The target is an ATP-dependent zinc protease from Thioalkalivibrio sp.

Target sequence, possibly a single domain: MQATHSQGGQRIVGWREWLALPELGIRRLQCKIDTGARTSALHALDLETFTQAGRPHVRFRLYPLHGDVRTSIACSAAVSDQRQIRSSNGQLERRYVILTPMILGQVRQEIEITLADRGPMRFGMLLGRQSLIDGNWLVDPARAFVNDRPAVARSPGAGPRVRTVGQG

Starting binder sequence: EDAGSPKSERNLRRAIKWLLDQYFDDDELEDIQSKEREYSIDDDTIKRRFIFTTKDGKELLIISVTTNKKTGPQLLIPEMYDFENQ

Backbone model:
Amino acid sequence: MQATHSQGGQRIVGWREWLALPELGIRRLQCKIDTGARTSALHALDLETFTQAGRPHVRFRLYPLHGDVRTSIACSAAVSDQRQIRSSNGQLERRYVILTPMILGQVRQEIEITLADRGPMRFGMLLGRQSLIDGNWLVDPARAFVNDRPAVARSPGAGPRVRTVGQG
Amino acid sequence: EDAGSPKSERNLRRAIKWLLDQYFDDDELEDIQSKEREYSIDDDTIKRRFIFTTKDGKELLIISVTTNKKTGPQLLIPEMYDFENQ
């Protein structure tokens, strides 16, 4: 028995988990745990900047269903960082970063998320290394969904609008 | 693309299930009561309402779906109601 080792004091994630992004209106989203990426990433399309209360914001469409490209919700968030990155082929690409709370298991923490067109992907969200470090998470690559799905907190009123597109 | 095609209806059901998962825990969903109402807005547009009620009758989720009869379901709007007195 490892006397200095405490499983009860260490937070564990599998290679994929459910999490919430409550300020984006998402109470349960499947993410892949990606220690190879420093910053978390979220697949987002139709990015449009605007100003609210004198601060930059971004609107975008988020695809919450695993592996589905037809169902989306409209989201917005304050921009935490914005950079233009020149790729190796000379293309300028705009990267927006948002700072937003995440709930994973019983833990609420602020995380940075880069919004990008990630193309056709099974996972719309990757939880990156910085968020794992900040939350003191260890990864068990042999497991999935180690943490319970986030509890729902229901409020009366309108929820996020969902759009589904027809066949193409 | 016709409204109500098997593929269009499957996509709608996936979206509805995702919304249910945003509002209800698994044990609540096991006993959830559901019904559907449909009415026409105009010649080309119908509205469907999917109504989900918890077993104790205290919480209600209504998902309103606006559908063009030719293209299928387009917009889902959830509204949550909480009734404290019975």

All structures described here, and all gains, losses and neutral effects, are computed rather than measured.

Round 1 introduces D21A and E59K into the starting binder, and predicted binding is weaker. The binder's Asp21 (helix 1) and Glu59 (strand 3) originally form salt bridges with target Arg149 and Arg154, respectively. Removing one negative charge and reversing the other probably suits these arginines poorly, although the variant cannot be placed reliably on the target.

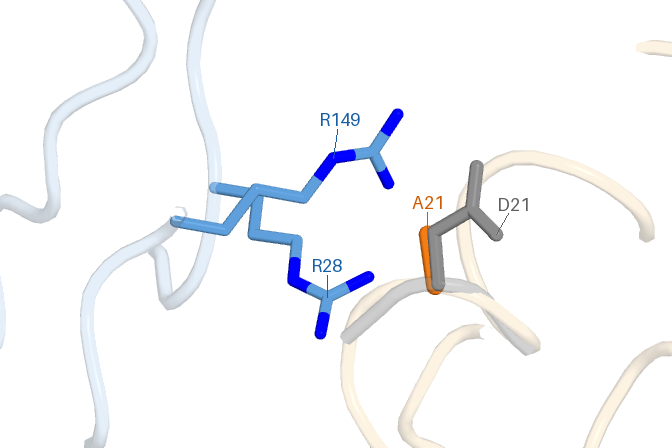
D21A beside target Arg28 and Arg149, with the old side chain gray, the new one orange and target residues blue. Throughout, dashed lines are the polar contacts of just the one model drawn; the text counts only contacts that most of the models share.

In round 2, the single change P78S is predicted to be damaging. Pro78, in binder strand 4, rests against target Gly159 and Pro160 and shares a backbone hydrogen bond with the glycine. No dependable pose emerges with serine, which may lack both the ring's packing surface and its restraint on the backbone.

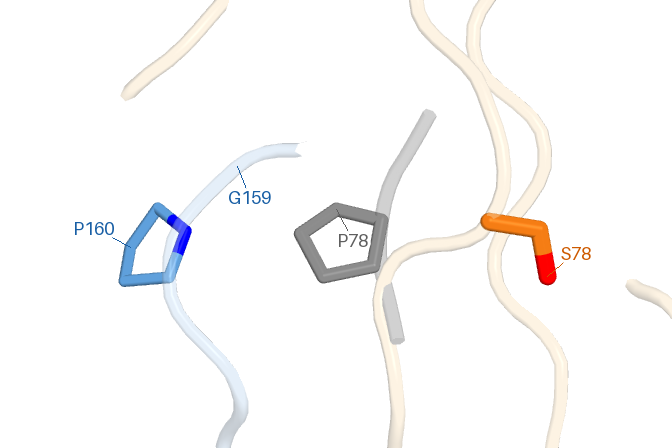
P78S near target Gly159 and Pro160, with the variant overlaid on the earlier pose.

Round 3 pairs N11S with L19K and weakens predicted binding. In binder helix 1, Asn11 only grazes the target, whereas Leu19 packs against target Val162. A charge at this hydrophobic contact is a plausible cause, but the variant's placement is uncertain and neither change is tested alone.

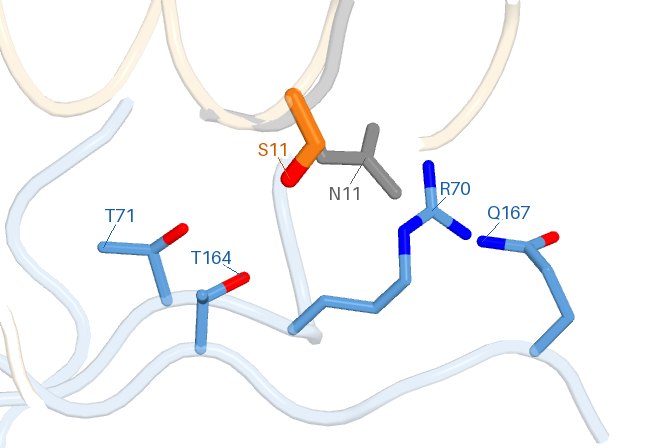
N11S overlaid on the earlier pose, with target Arg70, Thr71, Thr164 and Gln167.

Q33L and L75I, in round 4, are predicted to be severely damaging. The binder's Gln33 (strand 1) has no persistent target contact, while its Leu75 (strand 4) lies against target Arg161. The variant has no trustworthy pose, and the original contacts do not explain so large a loss.

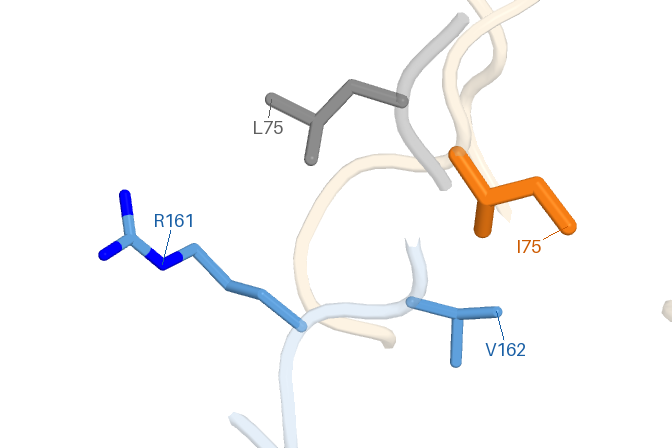
L75I superimposed on the earlier pose, beside target Arg161 and Val162.

Round 5 tests Q74Y, which is predicted to be advantageous. In binder strand 4, Tyr74 keeps the backbone hydrogen bond to target Thr164 and adds packing against it, a likely source of the gain. Elsewhere, binder Asp82 meets target Pro156, while binder Glu1 and Asp21 lose their links to target Gln167 and Arg149, respectively. This variant replaces the starting design as the incumbent.

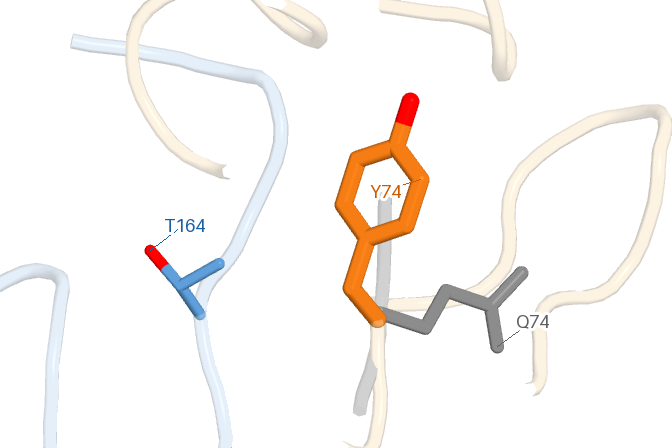
Q74Y beside target Thr164.

With L19Q and Q22V in round 6, predicted binding is much weaker. From binder helix 1, Leu19 contacts target Val162, and Gln22 lies against target Arg27 and hydrogen-bonds to its backbone. The changes make the hydrophobic contact polar and remove the hydrogen-bonding amide. Either could matter, and no reliable pose distinguishes them.

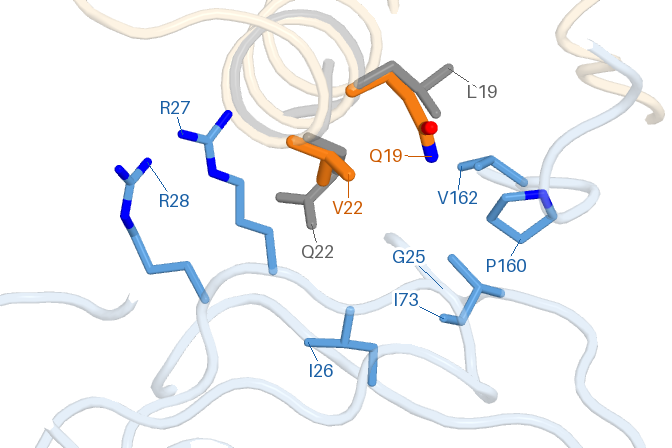
Q22V and L19Q overlaid on the earlier pose, with target residues including Arg27, Arg28 and Val162.

Round 7 combines I77E and M80Y, and predicted binding is stronger. In binder strand 4, Glu77 packs against target Arg161, which isoleucine hardly reached, and offers a complementary charge. Binder Tyr80 retains methionine's packing with target Arg154 and Pro156 and its backbone bond to target Gly157, and also touches target Ser155. Either change may contribute, despite binder Asp82 losing its contact, and both join Q74Y in the incumbent.

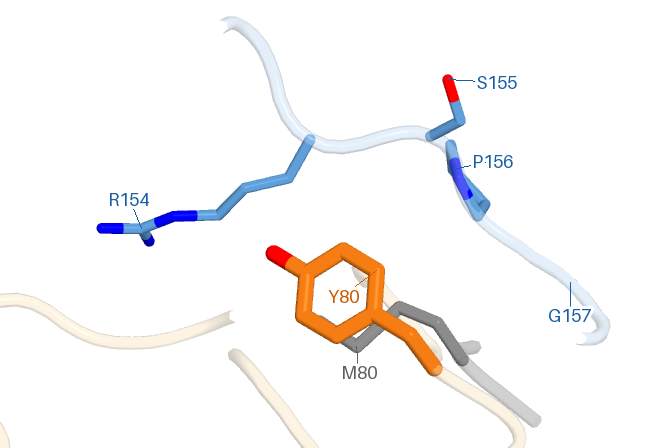
M80Y with target Arg154, Ser155, Pro156 and Gly157.

Round 8 makes the change K69P, predicted to be damaging. Neither residue at this binder loop position engages the target steadily, and binder Trp18 and Leu75 even gain contacts with target Pro160 and Arg163, respectively. The contacts leave the loss unexplained, though proline may strain the loop.

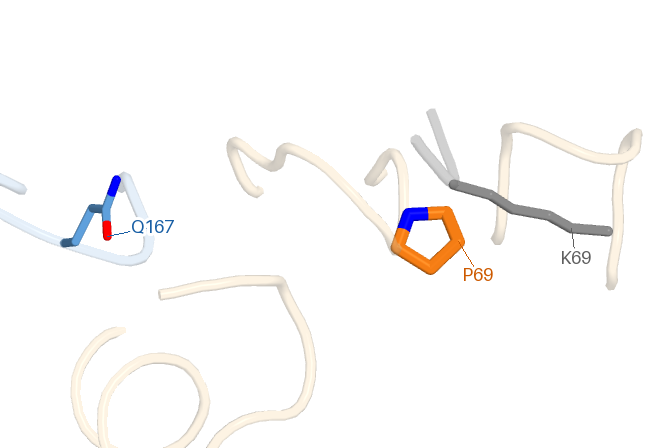
K69P shown with target Gln167.

In round 9, A3E and L19P greatly weaken predicted binding. Binder loop position 3 makes no lasting contact in either form, but Pro19 gives up leucine's packing against target Val162. The binder shifts, its Ser8 leaving target Gly166 and its Asn11 losing a hydrogen bond to the backbone of target Val165. Proline lacks the amide hydrogen needed within a helix and probably distorts helix 1.

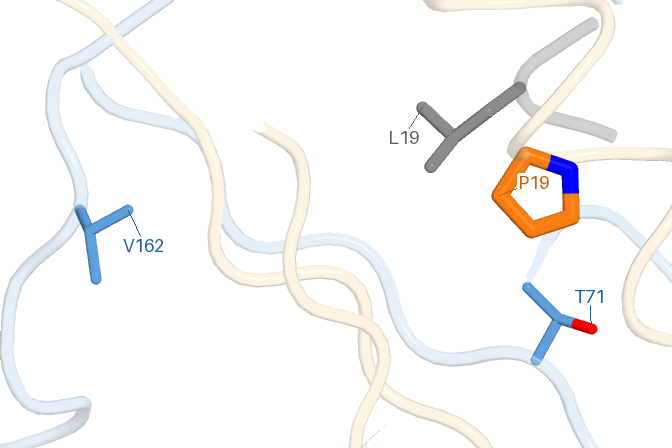
L19P with target Thr71 and Val162.

Round 10 brings A15T and E28I, together predicted to be highly damaging. The incumbent's Ala15 (helix 1) sits against target Thr164, and its Glu28 (helix 2) forms a salt bridge with target Arg154. Threonine may crowd the first site and isoleucine cannot pair charges at the second, but the variant's position is too uncertain to confirm either cause.

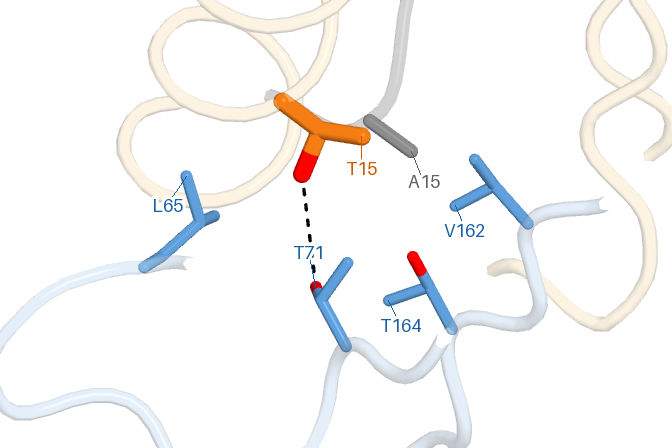
A15T among target Leu65, Thr71, Val162 and Thr164.

E59W and E79H, in round 11, are predicted to be tolerated, with little net effect. Binder Trp59 replaces the salt bridge to target Arg154 with packing, while His79 in strand 4 keeps the contact with target Gly157 and adds target Ala158. Binder Asp82 regains target Pro156, and binder Tyr80 loses target Ser155. The salt bridge thus appears replaceable in this setting, but the incumbent is retained.

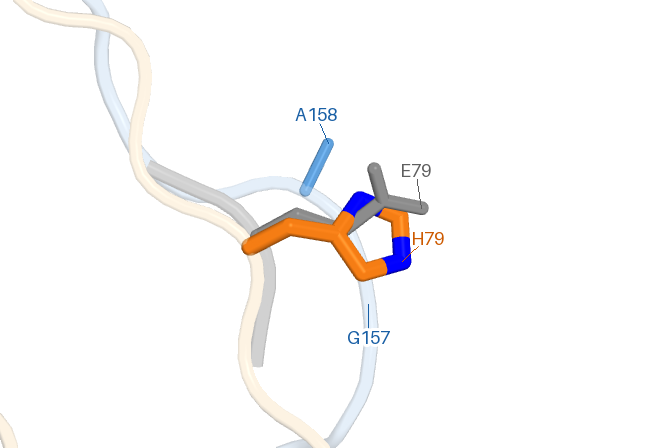
E79H beside target Gly157 and Ala158.

Round 12 applies F24Y and Y80Q, and predicted binding is far weaker. Binder loop residue 24, previously in marginal contact, gains a hydrogen bond from its backbone to target Arg27. Binder Gln80, however, merely brushes target Pro156, giving up tyrosine's packing and backbone bond. Binder Glu59 and Pro78 also lose their bonds to target Arg154 and Gly159, suggesting that this whole stretch loosens.

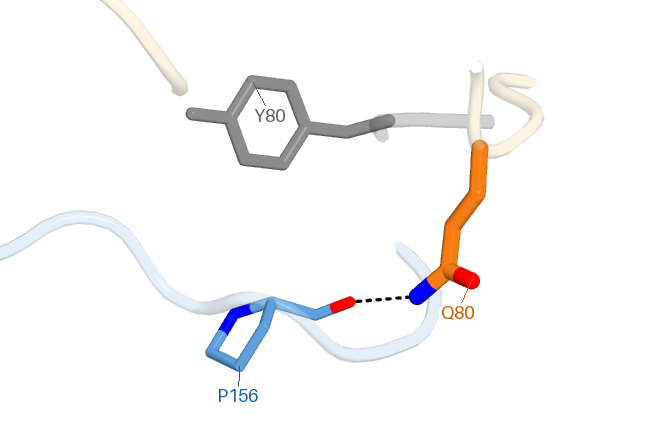
Y80Q near target Pro156, with the old binder overlaid on the new pose.

For A3R and L19I in round 13, the predicted effect is severely damaging. In the incumbent, Ala3 has no stable target partner, and Leu19 meets target Val162. Isoleucine remains hydrophobic but branches nearer the backbone, so shape may matter here. Without a credible pose, a contribution from the added positive charge cannot be excluded.

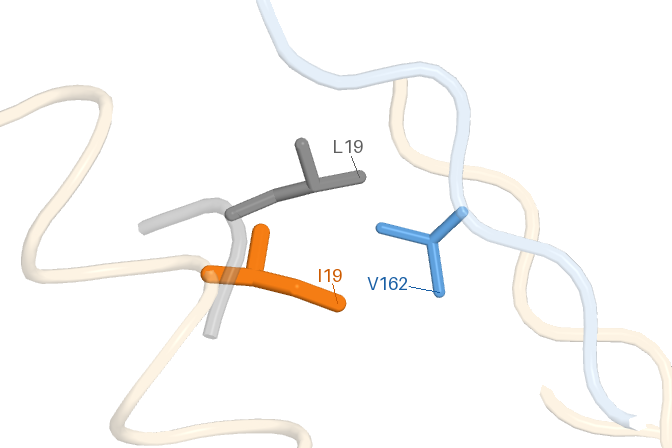
L19I beside target Val162.

Round 14 introduces L76F and P78F, giving much weaker predicted binding. The incumbent's Leu76 and Pro78 pair through their backbones with target Val162 and Gly159, respectively, and pack against the same residues. Two bulky rings may obstruct this close approach of strand 4, although the variant's binding mode is unresolved.

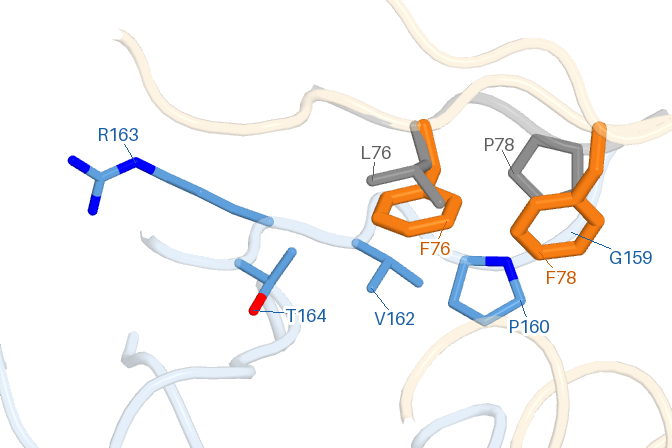
P78F and L76F with target Gly159, Pro160, Val162, Arg163 and Thr164.

In round 15, A15G with Y74F is predicted to be strongly damaging. Binder Gly15 scarcely reaches target Thr164. Binder Phe74 keeps its backbone bond to that residue but no longer packs against it or target Gly166. Farther away, binder Glu59 loses its salt bridge and Pro78 its backbone bond. Glycine may destabilize helix 1, and the missing tyrosine hydroxyl may also count.

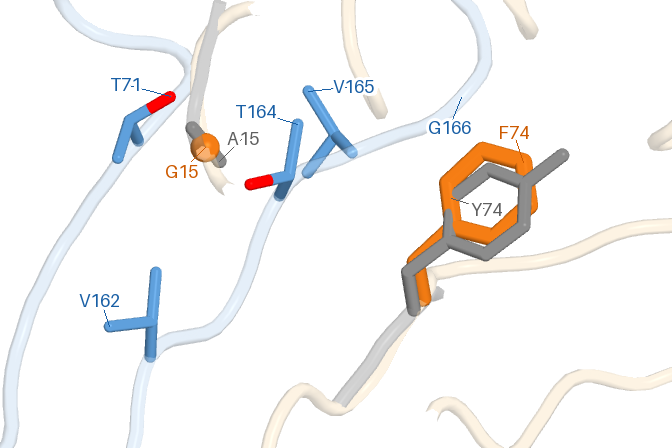
Y74F and A15G with target Thr71, Val162, Thr164, Val165 and Gly166.

Round 16 combines P73G with Y74N and is predicted to be advantageous. In binder strand 4, Gly73 gives up proline's packing against target Arg163. Binder Asn74 preserves the backbone pairing with target Thr164 and exchanges tyrosine's packing for further hydrogen bonds to that threonine. Binder Phe24 gains a backbone bond to target Arg27, while binder Ser8 and Ala15 lose packing contacts. Glycine's flexibility may help the asparagine align, but their contributions cannot be separated. Both changes enter the incumbent.

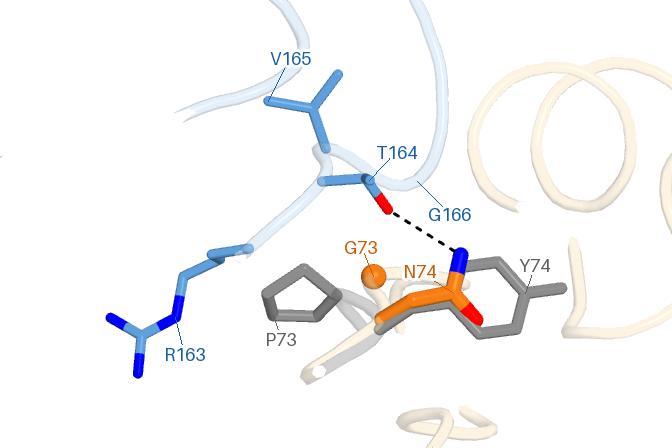
Y74N and P73G with target Arg163, Thr164, Val165 and Gly166.

With D26E and Y80R in round 17, predicted binding is weaker. In binder helix 2, Glu26 lacks even aspartate's faint contacts with target Arg28 and Arg149. Binder Arg80 sustains none of tyrosine's contacts, perhaps because target Arg154 repels it, and the bonds made by binder Glu59 and Pro78 disappear again. Neither change is kept.

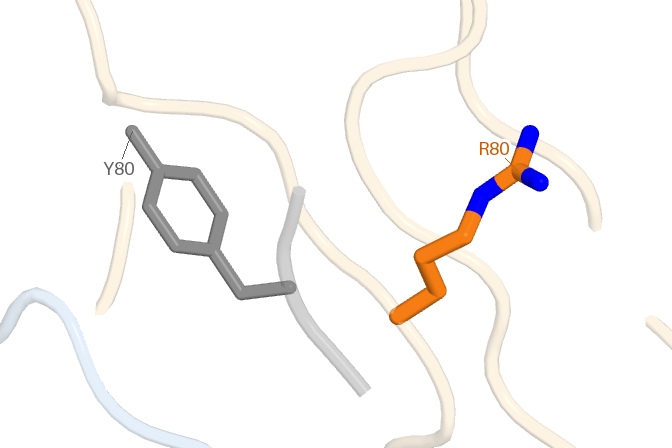
Y80R with the old binder overlaid on the new pose and no target residue close enough to draw.

The best design is the incumbent from round 16, carrying P73G, Q74N, I77E and M80Y relative to the start. Its predicted binding is far stronger than the starting binder's, and its interface is modelled with confidence.

Final binder sequence: EDAGSPKSERNLRRAIKWLLDQYFDDDELEDIQSKEREYSIDDDTIKRRFIFTTKDGKELLIISVTTNKKTGGNLLEPEYYDFENQ

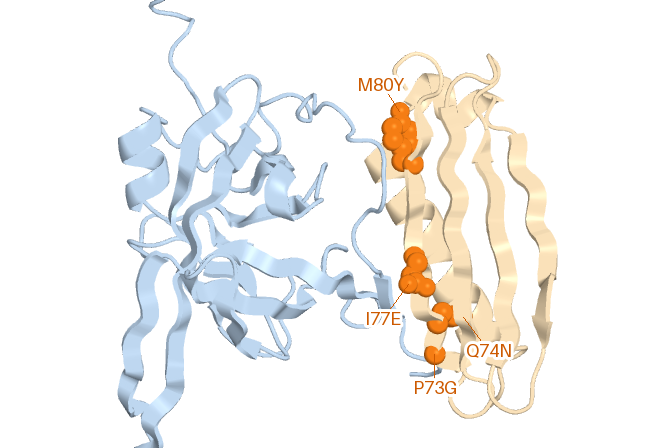
The whole final complex, with the target pale blue, the binder pale orange and side chains that differ from the start as orange spheres.

The predictions favor a binder whose strand 4 pairs with the target from Gly157 to Thr164, through the backbones of binder positions 74, 76, 78 and 80. Position 74 benefits from engaging target Thr164 further, by packing with tyrosine or, better, by hydrogen bonding with asparagine alongside binder Gly73. Compact, nonpolar Leu76 and Pro78 suit the middle of the binder strand. Binder Glu77, which ultimately forms a salt bridge with target Arg161, is favored together with an aromatic Tyr80 lying across target Arg154 to Pro156.

On binder helix 1, the favored arrangement keeps Leu19 against target Val162, the large ring of Trp18 against target Pro64, Leu65, Ile73 and Val162, and the Gln22 amide bonded to the backbone of target Arg27. Complementary charges complete the modelled interface: binder Asp21, Asp25 and Glu28 pair with target Arg28, Arg27 and Arg154, respectively, and binder Arg14 with target Asp68. Binder Glu59 also pairs with target Arg154, although tryptophan is tolerated there alongside E79H.

The predictions disfavor serine at binder position 78 and proline at 69. On the less direct evidence of paired changes, they also argue against replacing the binder's Ala15, Leu19 or Leu75, placing bulky rings at 76 and 78, using glutamine or arginine at 80, and removing the acids at 21 and 28 that face this arginine-rich surface.